Interviewer: The target is a MazF-family toxin: MKPSEIKIGDVFRITMNKANGVVPKPGDTSRNKYFVVLGFDDDGNVYGGVIFNSYININLPPFVQAMQHPVKGKDYEFLSHDSYIDCSSIKAVKKNKLLKSSSLGTLNTEDVSSVCEKIKHNSRISKIELKRFGLL

The starting binder is a nanobody: QVQLVESGGGLVQVGGSLRLSCVVSGSVSIFLNIGWYRQAPGKRREMVADITLLGFINYAGSVKGRFTISRDNAKKTSYLQMNNVKPEDTGVYYCRLRQIGTYWGQGTQVTVSS

The predicted pose of the binder on its target:
């Protein structure tokens, strides 16, 4: 995949770790996550976005739980069940990792708009992070 | 494949108004991260206004209160409404799209006359 082919809302299956803002399960060094592209840094080397979760973890703070955007599995070929887009934080993925991956698909307009709306009103995401990826 | 075409430039009297348009074509998201820049002869290209993906709007101090940026994502178009123009606003106005990579239009000339 070439960089000119990546669009806002594209979904990639990416192996992530703490450097990406993802905490692996005990005993693991990484986790596979579906990553939704929302922006990139000034140099085009790091992409910012949000990830899918299979369920809302009730042990997380209520604010984090409220930032989960529901999506129906039947709306996307790459989903096997109803899922959530986690709008509680922005994740970072290097360009090279995205280029080694294939797009699973693209979010529809309604889901992109809903994700953007949640992120816009998420007071816990710093202005520095938003500016880093051209979101502010 | 991605093309940006500015229009609406021309001659305008001091204190007058002008509206610029930038139409984006090609394989791009309708969620435009788009802005306007200008360049006077012998000067660096400078930011005038932009709208980010999330809808945040930024203006250069020299145009704040006089210029208004907007966009119509469905039409893949951005507008720059220039009110109360001054001689210092003379220059070539470019639109800039920040998608995967940065794309520029060819520019449209704005000339402010007394």
């Amino acid at each position: 995949m070439k960089p000119s082919e990546i669009k806002i809302g594209d979904v990639f299956r990416i192996t992530m770790n703490k450097a990406n803002g993802v905490v692996p399960k005990p005993g693991d060094t990484s986790r596979n996550k579906y990553f939704v592209v929302l922006g990139f840094d000034d140099d085009g080397n790091v992409y910012g976005g949000v990830i899918f979760n299979s369920y809302i973890n009730i042990n997380l703070p209520p604010f984090v739980q409220a930032m989960q955007h529901p999506v129906k599995g039947k709306d996307y070929e790459f989903l096997s069940h109803d899922s959530y887009i986690d709008c509680s934080s922005i994740k970072a993925v290097k360009k090279n990792k995205l280029l080694k991956s294939s797009s699973l698909g693209t979010l529809n307009t309604e889901d992109v708009s809903s994700v953007c709306e949640k992120i816009k009103h998420n007071s816990r995401i710093s202005k520095i992070e938003l500016k880093r990826f051209g979101l502010l | 494949q991605v093309q940006l075409v500015e229009s609406g430039g021309g001659l305008v009297q001091v204190g007058g108004s002008l509206r610029l348009s930038c139409v984006v074509s090609g394989s791009v998201s309708i969620f435009l991260n788009i802005g306007w820049y200008r360049q006077a002869p012998g000067k660096r290209r400078e930011m005038v206004a932009d709208i980010t993906l999330l809808g945040f709007i930024n203006y250069a101090g020299s145009v704040k209160g006089r210029f208004t940026i907007s966009r119509d994502n469905a039409k893949k178009t951005s507008y720059l409404q220039m009110n109360n123009v001054k001689p210092e606003d003379t220059g070539v106005y470019y639109c800039r799209l920040r998608q995967i990579g940065t794309y520029w239009g060819q520019g449209t000339q704005v000339t402010v006359s007394s």

Where do they meet?

Designer: The site spans the target's strand Leu38 to Phe40, helical residues including Cys116 and Lys120, and loops around Ile8, Asp42 and Leu135. Numbering is sequential along each chain, without an antibody scheme. All structures and binding changes here are computed predictions, not observations.

Interviewer: Can L53F+G101L out-bind the starting sequence?

Designer: No, it is predicted to fall short. In CDR2, Leu53 rests against target Ile8, Leu38, Cys116 and Leu135, while CDR3's Gly101 grazes target Phe40. The candidate has no reliable pose, so crowding by the larger side chains is only a guess.

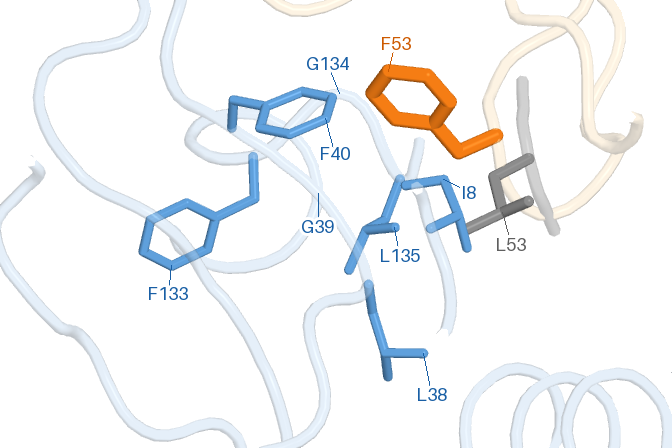
L53F beside target Ile8, Leu38 and Leu135, with the old side chain gray, the new orange and target residues blue. In every panel, a dashed line is a polar contact in that particular model; a bond that most other predictions lack is treated as absent in the text.

Interviewer: How does L53F+L54F affect the bound state?

Designer: The modelled complex is greatly destabilised. Binder Leu54 normally nestles against target Cys116, Ile119 and Leu135. Two adjacent rings may overfill this hydrophobic patch, though no trustworthy structure emerges.

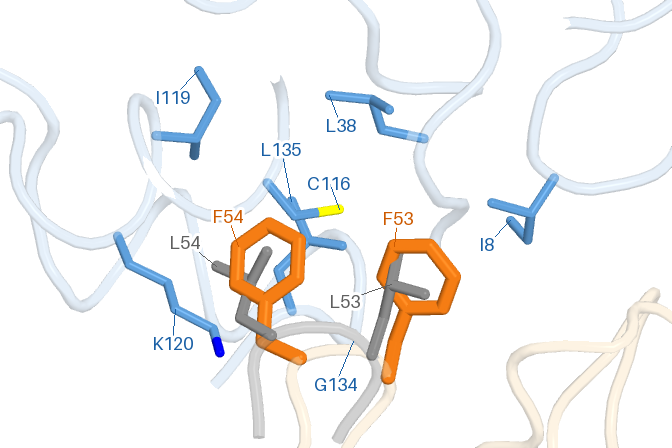
L53F+L54F near target Leu38, Cys116 and Ile119.

Interviewer: Would L54Y+F56L hurt the binder's grip?

Designer: Yes, predicted binding weakens sharply, and the placement becomes uncertain. CDR2 gains a bulky, partly polar ring at 54 and loses the ring lying against target Lys120 and Leu136. Either could be responsible.

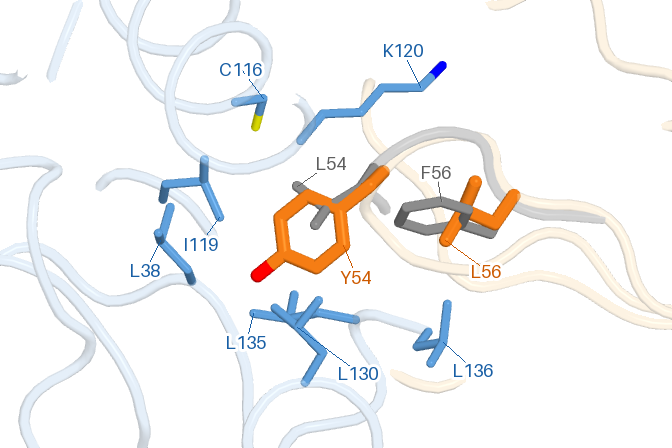
L54Y+F56L overlaid on the earlier pose, near target Ile119, Lys120 and Leu136.

Interviewer: Can Q99M beat the parent sequence?

Designer: Yes, it is predicted to, and it becomes the parent sequence. In CDR3, glutamine brushes target Lys7, Ile8 and Phe40, and methionine only Phe40, which hardly explains the gain. The effect may be indirect: in CDR1, Ile30 takes over target Thr109 and Val112 from binder Phe31 and also reaches target Ile8, while binder Asn33 loses its hydrogen bond to target Gly134.

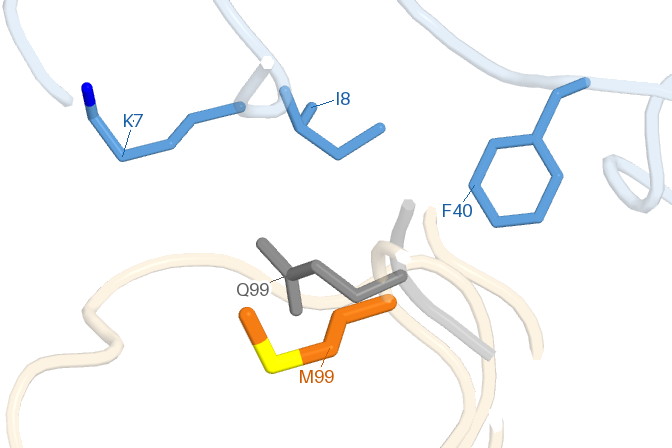
Q99M beside target Lys7, Ile8 and Phe40.

Interviewer: What does G55L do to the complex?

Designer: It is predicted to destabilise it. Either residue at this CDR2 position merely skims target Lys120, and binder Ile100 loses contact with target Tyr47. The loop may need glycine's backbone freedom.

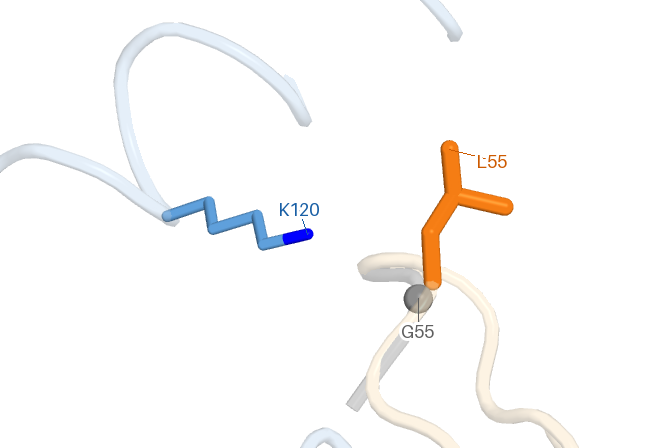
G55L beside target Lys120.

Interviewer: Would N58K loosen the grip?

Designer: No, binding is expected to hold steady. Lysine turns a glancing CDR2 contact into a hydrogen bond with target Leu136's backbone, perhaps only repaying the cost of shedding water. The parent sequence keeps Asn58.

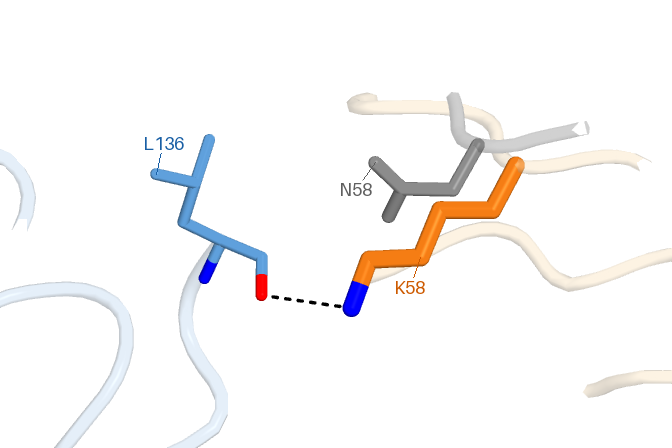
N58K beside target Leu136.

Interviewer: Can L32F bind more tightly?

Designer: No, it falls far short in the prediction. CDR1's Leu32 sits against target Gly39, Phe40, Gly134 and Leu135, whereas phenylalanine holds no lasting contact. Binder Ile30 also loses target Ile8 and Val112, although the earlier contacts of binder Phe31 and Asn33 return.

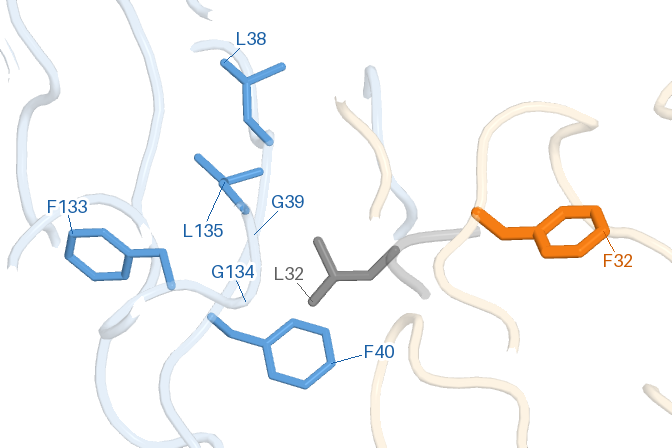
L32F among target Gly39, Phe40 and Leu135.

Interviewer: How would you characterise the impact of F31L+F56Y?

Designer: The computed complex is strongly destabilised, with no dependable pose. CDR1's Phe31 has no stable contact to lose, while tyrosine adds a hydroxyl where binder Phe56 meets target Lys120 and Leu136. Burying it could be costly, but the two effects cannot be separated.

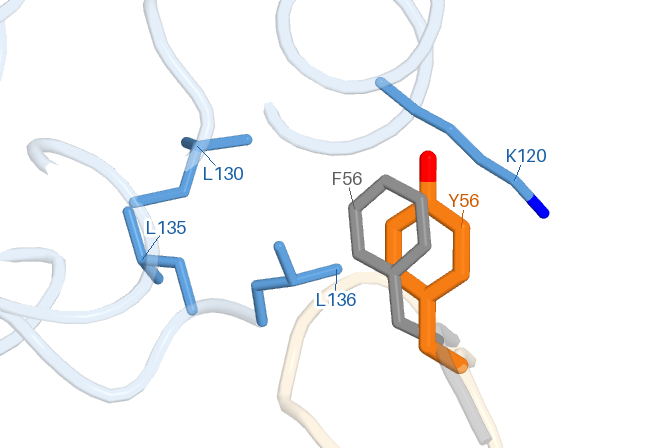
F56Y near target Lys120 and Leu136.

Interviewer: Would T52R+R98P weaken the hold?

Designer: Yes, severely, according to the prediction. CDR2's Thr52 hydrogen-bonds to target Leu135's backbone, while arginine there only leans on target Leu136. In CDR3, proline forfeits Arg98's salt bridge to target Asp42 and its hydrogen bonds to the target backbone at Phe40 and Asp41. The whole binder shifts.

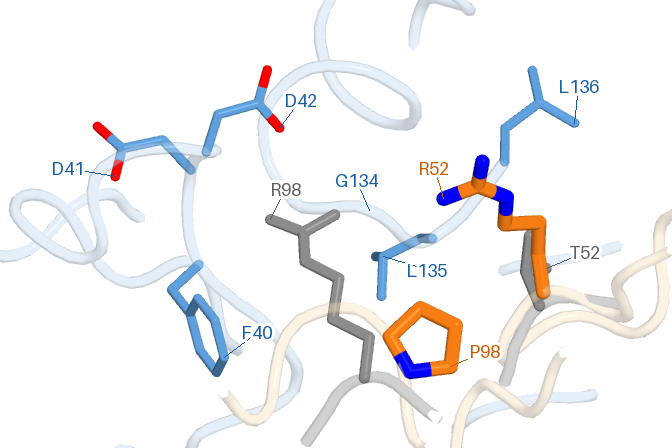
T52R+R98P near target Phe40, Asp42 and Leu135.

Interviewer: Can L32I outdo the parent sequence?

Designer: No, predicted binding is far weaker. Like phenylalanine, isoleucine makes no steady contact, and binder Ile30 again leaves target Ile8 and Val112. Since isoleucine matches leucine in size, shape probably matters here.

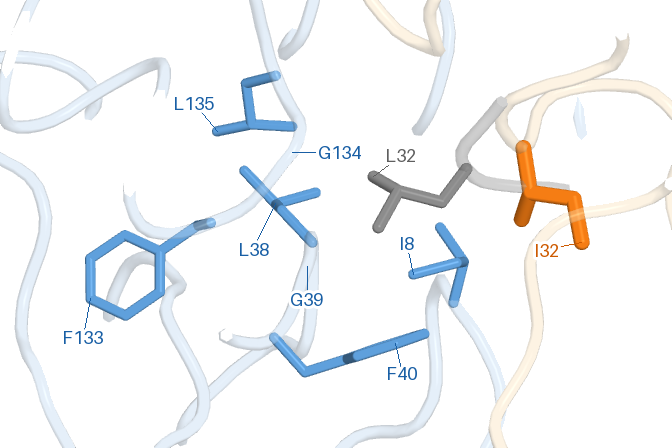
L32I among target Gly39, Phe40 and Gly134.

Interviewer: How does the bound state respond to L53I?

Designer: It is heavily destabilised in the model. This CDR2 residue trades target Cys116 and Leu135 for Ile8, and CDR1's contacts rearrange. Branching nearer the backbone may spoil the fit.

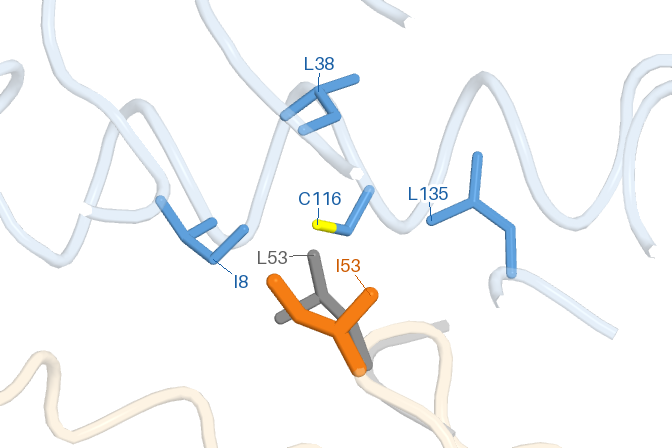
L53I near target Ile8, Cys116 and Leu135.

Interviewer: Would L53F alone hurt binding?

Designer: Yes, a large loss is predicted, with no credible pose. As isoleucine also fares badly, the space beside target Cys116 and Leu135 seems to require leucine's shape as well as its hydrophobicity.

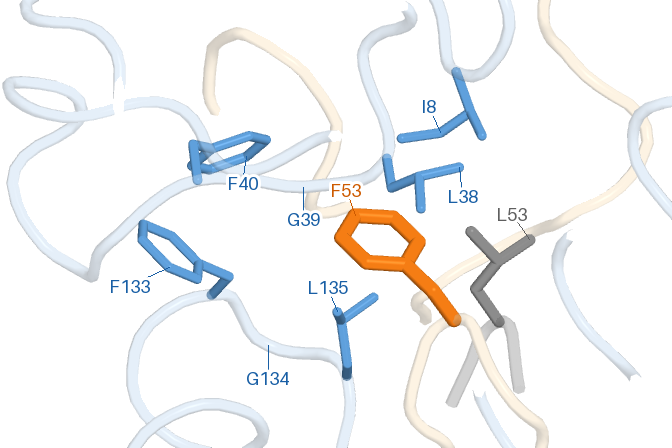
L53F near target Leu38, Phe40 and Leu135.

Interviewer: Can N33I+I100S out-bind the parent sequence?

Designer: Yes, by a wide predicted margin, and both replacements carry forward. In CDR1, Ile33 settles against target Gly134, where asparagine has no persistent contact. In CDR3, Ser100 gives up isoleucine's packing with target Ile6, Phe40 and Tyr47 and hydrogen-bonds to target Glu5, a natural partner for a hydroxyl.

Binder Ser29 and Leu32 also gain target Lys7 and Ile8, respectively, and binder Leu54's backbone bonds to target Lys120, though binder Arg98 loses its bond to target Phe40. Neither replacement can take sole credit.

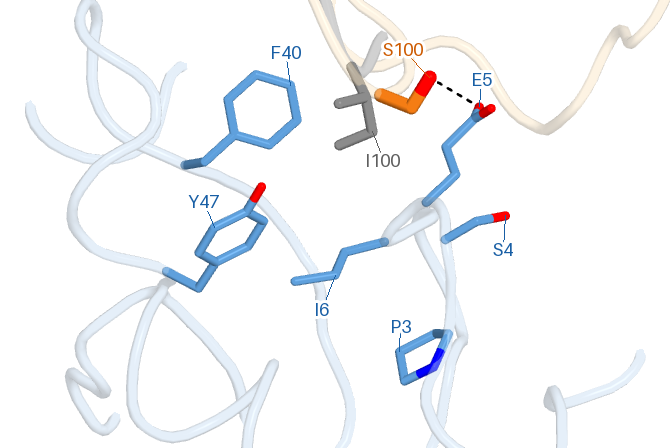
I100S near target Glu5, Ile6, Phe40 and Tyr47.

Interviewer: What is the impact of T52S?

Designer: The predicted complex is much less stable. Serine keeps CDR2's hydrogen bond to target Leu135 but loses the packing against it and Leu136, and binder Ser29 leaves target Lys7. Threonine apparently supplies both hydroxyl and methyl where they are needed.

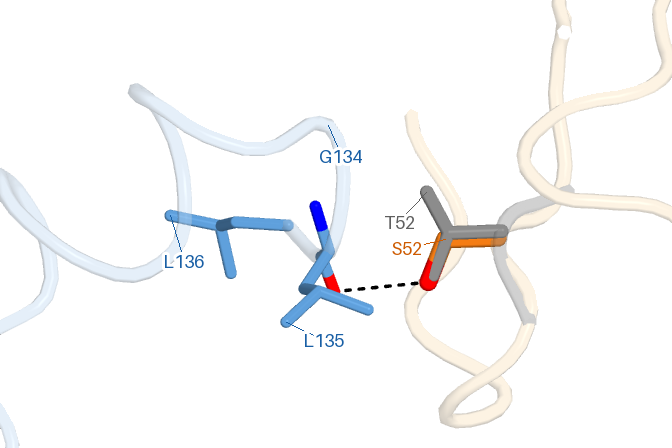
T52S beside target Leu135 and Leu136.

Interviewer: Would F56L+R98N cost the binder any grip?

Designer: Yes, expected binding drops steeply, leaving the pose unresolved. CDR2 loses its ring against target Lys120 and Leu136, and a short, neutral asparagine cannot reproduce CDR3's salt bridge to target Asp42. Both may contribute.

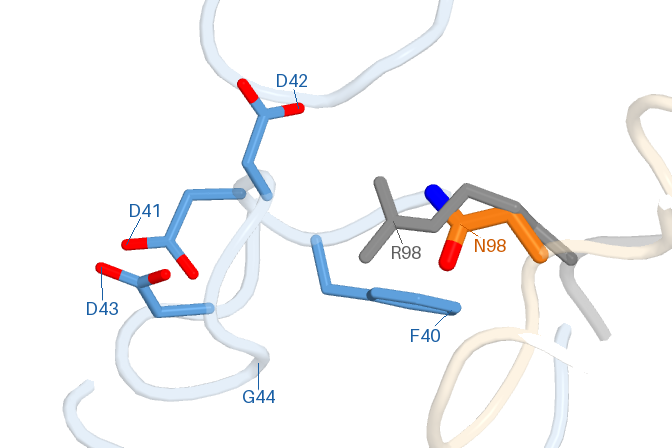
R98N overlaid on the earlier pose, near target Phe40, Asp41 and Asp42.

Interviewer: Can I30T+L54F surpass the parent sequence?

Designer: No, this candidate is predicted to trail far behind. Threonine adds polarity where CDR1 meets target Ile8 and Val112, and phenylalanine in CDR2 may crowd target Cys116 and Ile119. Without a reliable structure, both explanations are tentative.

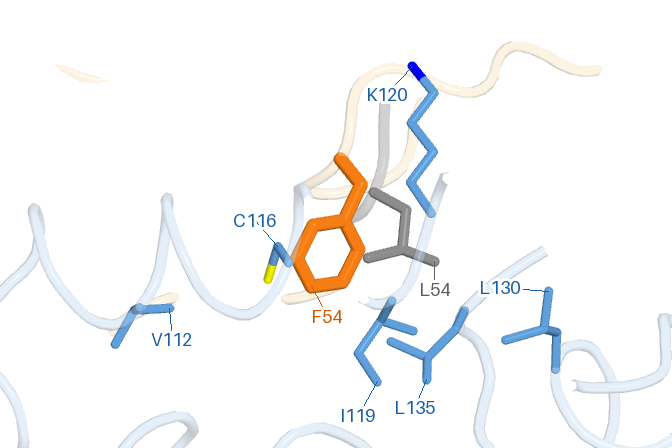
L54F overlaid on the earlier pose, near target Cys116, Ile119 and Leu135.

Interviewer: Which candidate is best overall?

Designer: Q99M+N33I+I100S, which has a confidently modelled interface and far better predicted binding than the start: QVQLVESGGGLVQVGGSLRLSCVVSGSVSIFLIIGWYRQAPGKRREMVADITLLGFINYAGSVKGRFTISRDNAKKTSYLQMNNVKPEDTGVYYCRLRMSGTYWGQGTQVTVSS

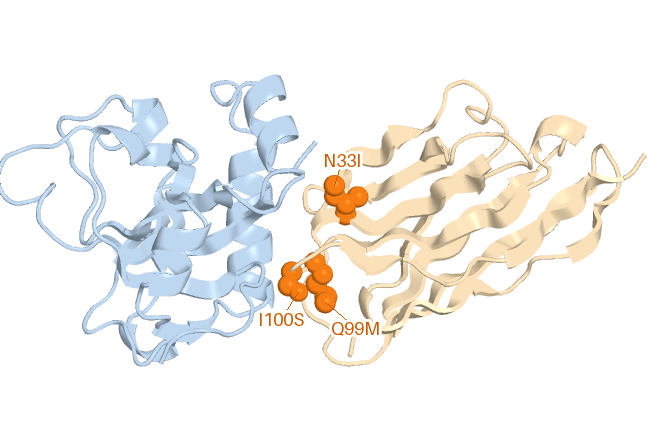
The final complex, with the target pale blue, the binder pale orange and side chains differing from the start as orange spheres.

Interviewer: What does this target want from a binder?

Designer: The predictions favor leucines at binder positions 32, 53 and 54 around target Leu135, flanked by isoleucines at 30 and 33. They favor threonine at 52 for bonding and packing at the target's tail, phenylalanine at 56 against target Lys120 and Leu136, and arginine at 98 for target Asp42, though 30, 54, 56 and 98 are varied only in pairs. Binder Ser100, facing target Glu5, is favored together with Ile33, and binder Met99 seems to help indirectly.

They argue against phenylalanine or isoleucine at 32 and 53, serine at 52, leucine at 55 and, less certainly, rings at 54. At the centre of this site, even a conservative replacement can be costly.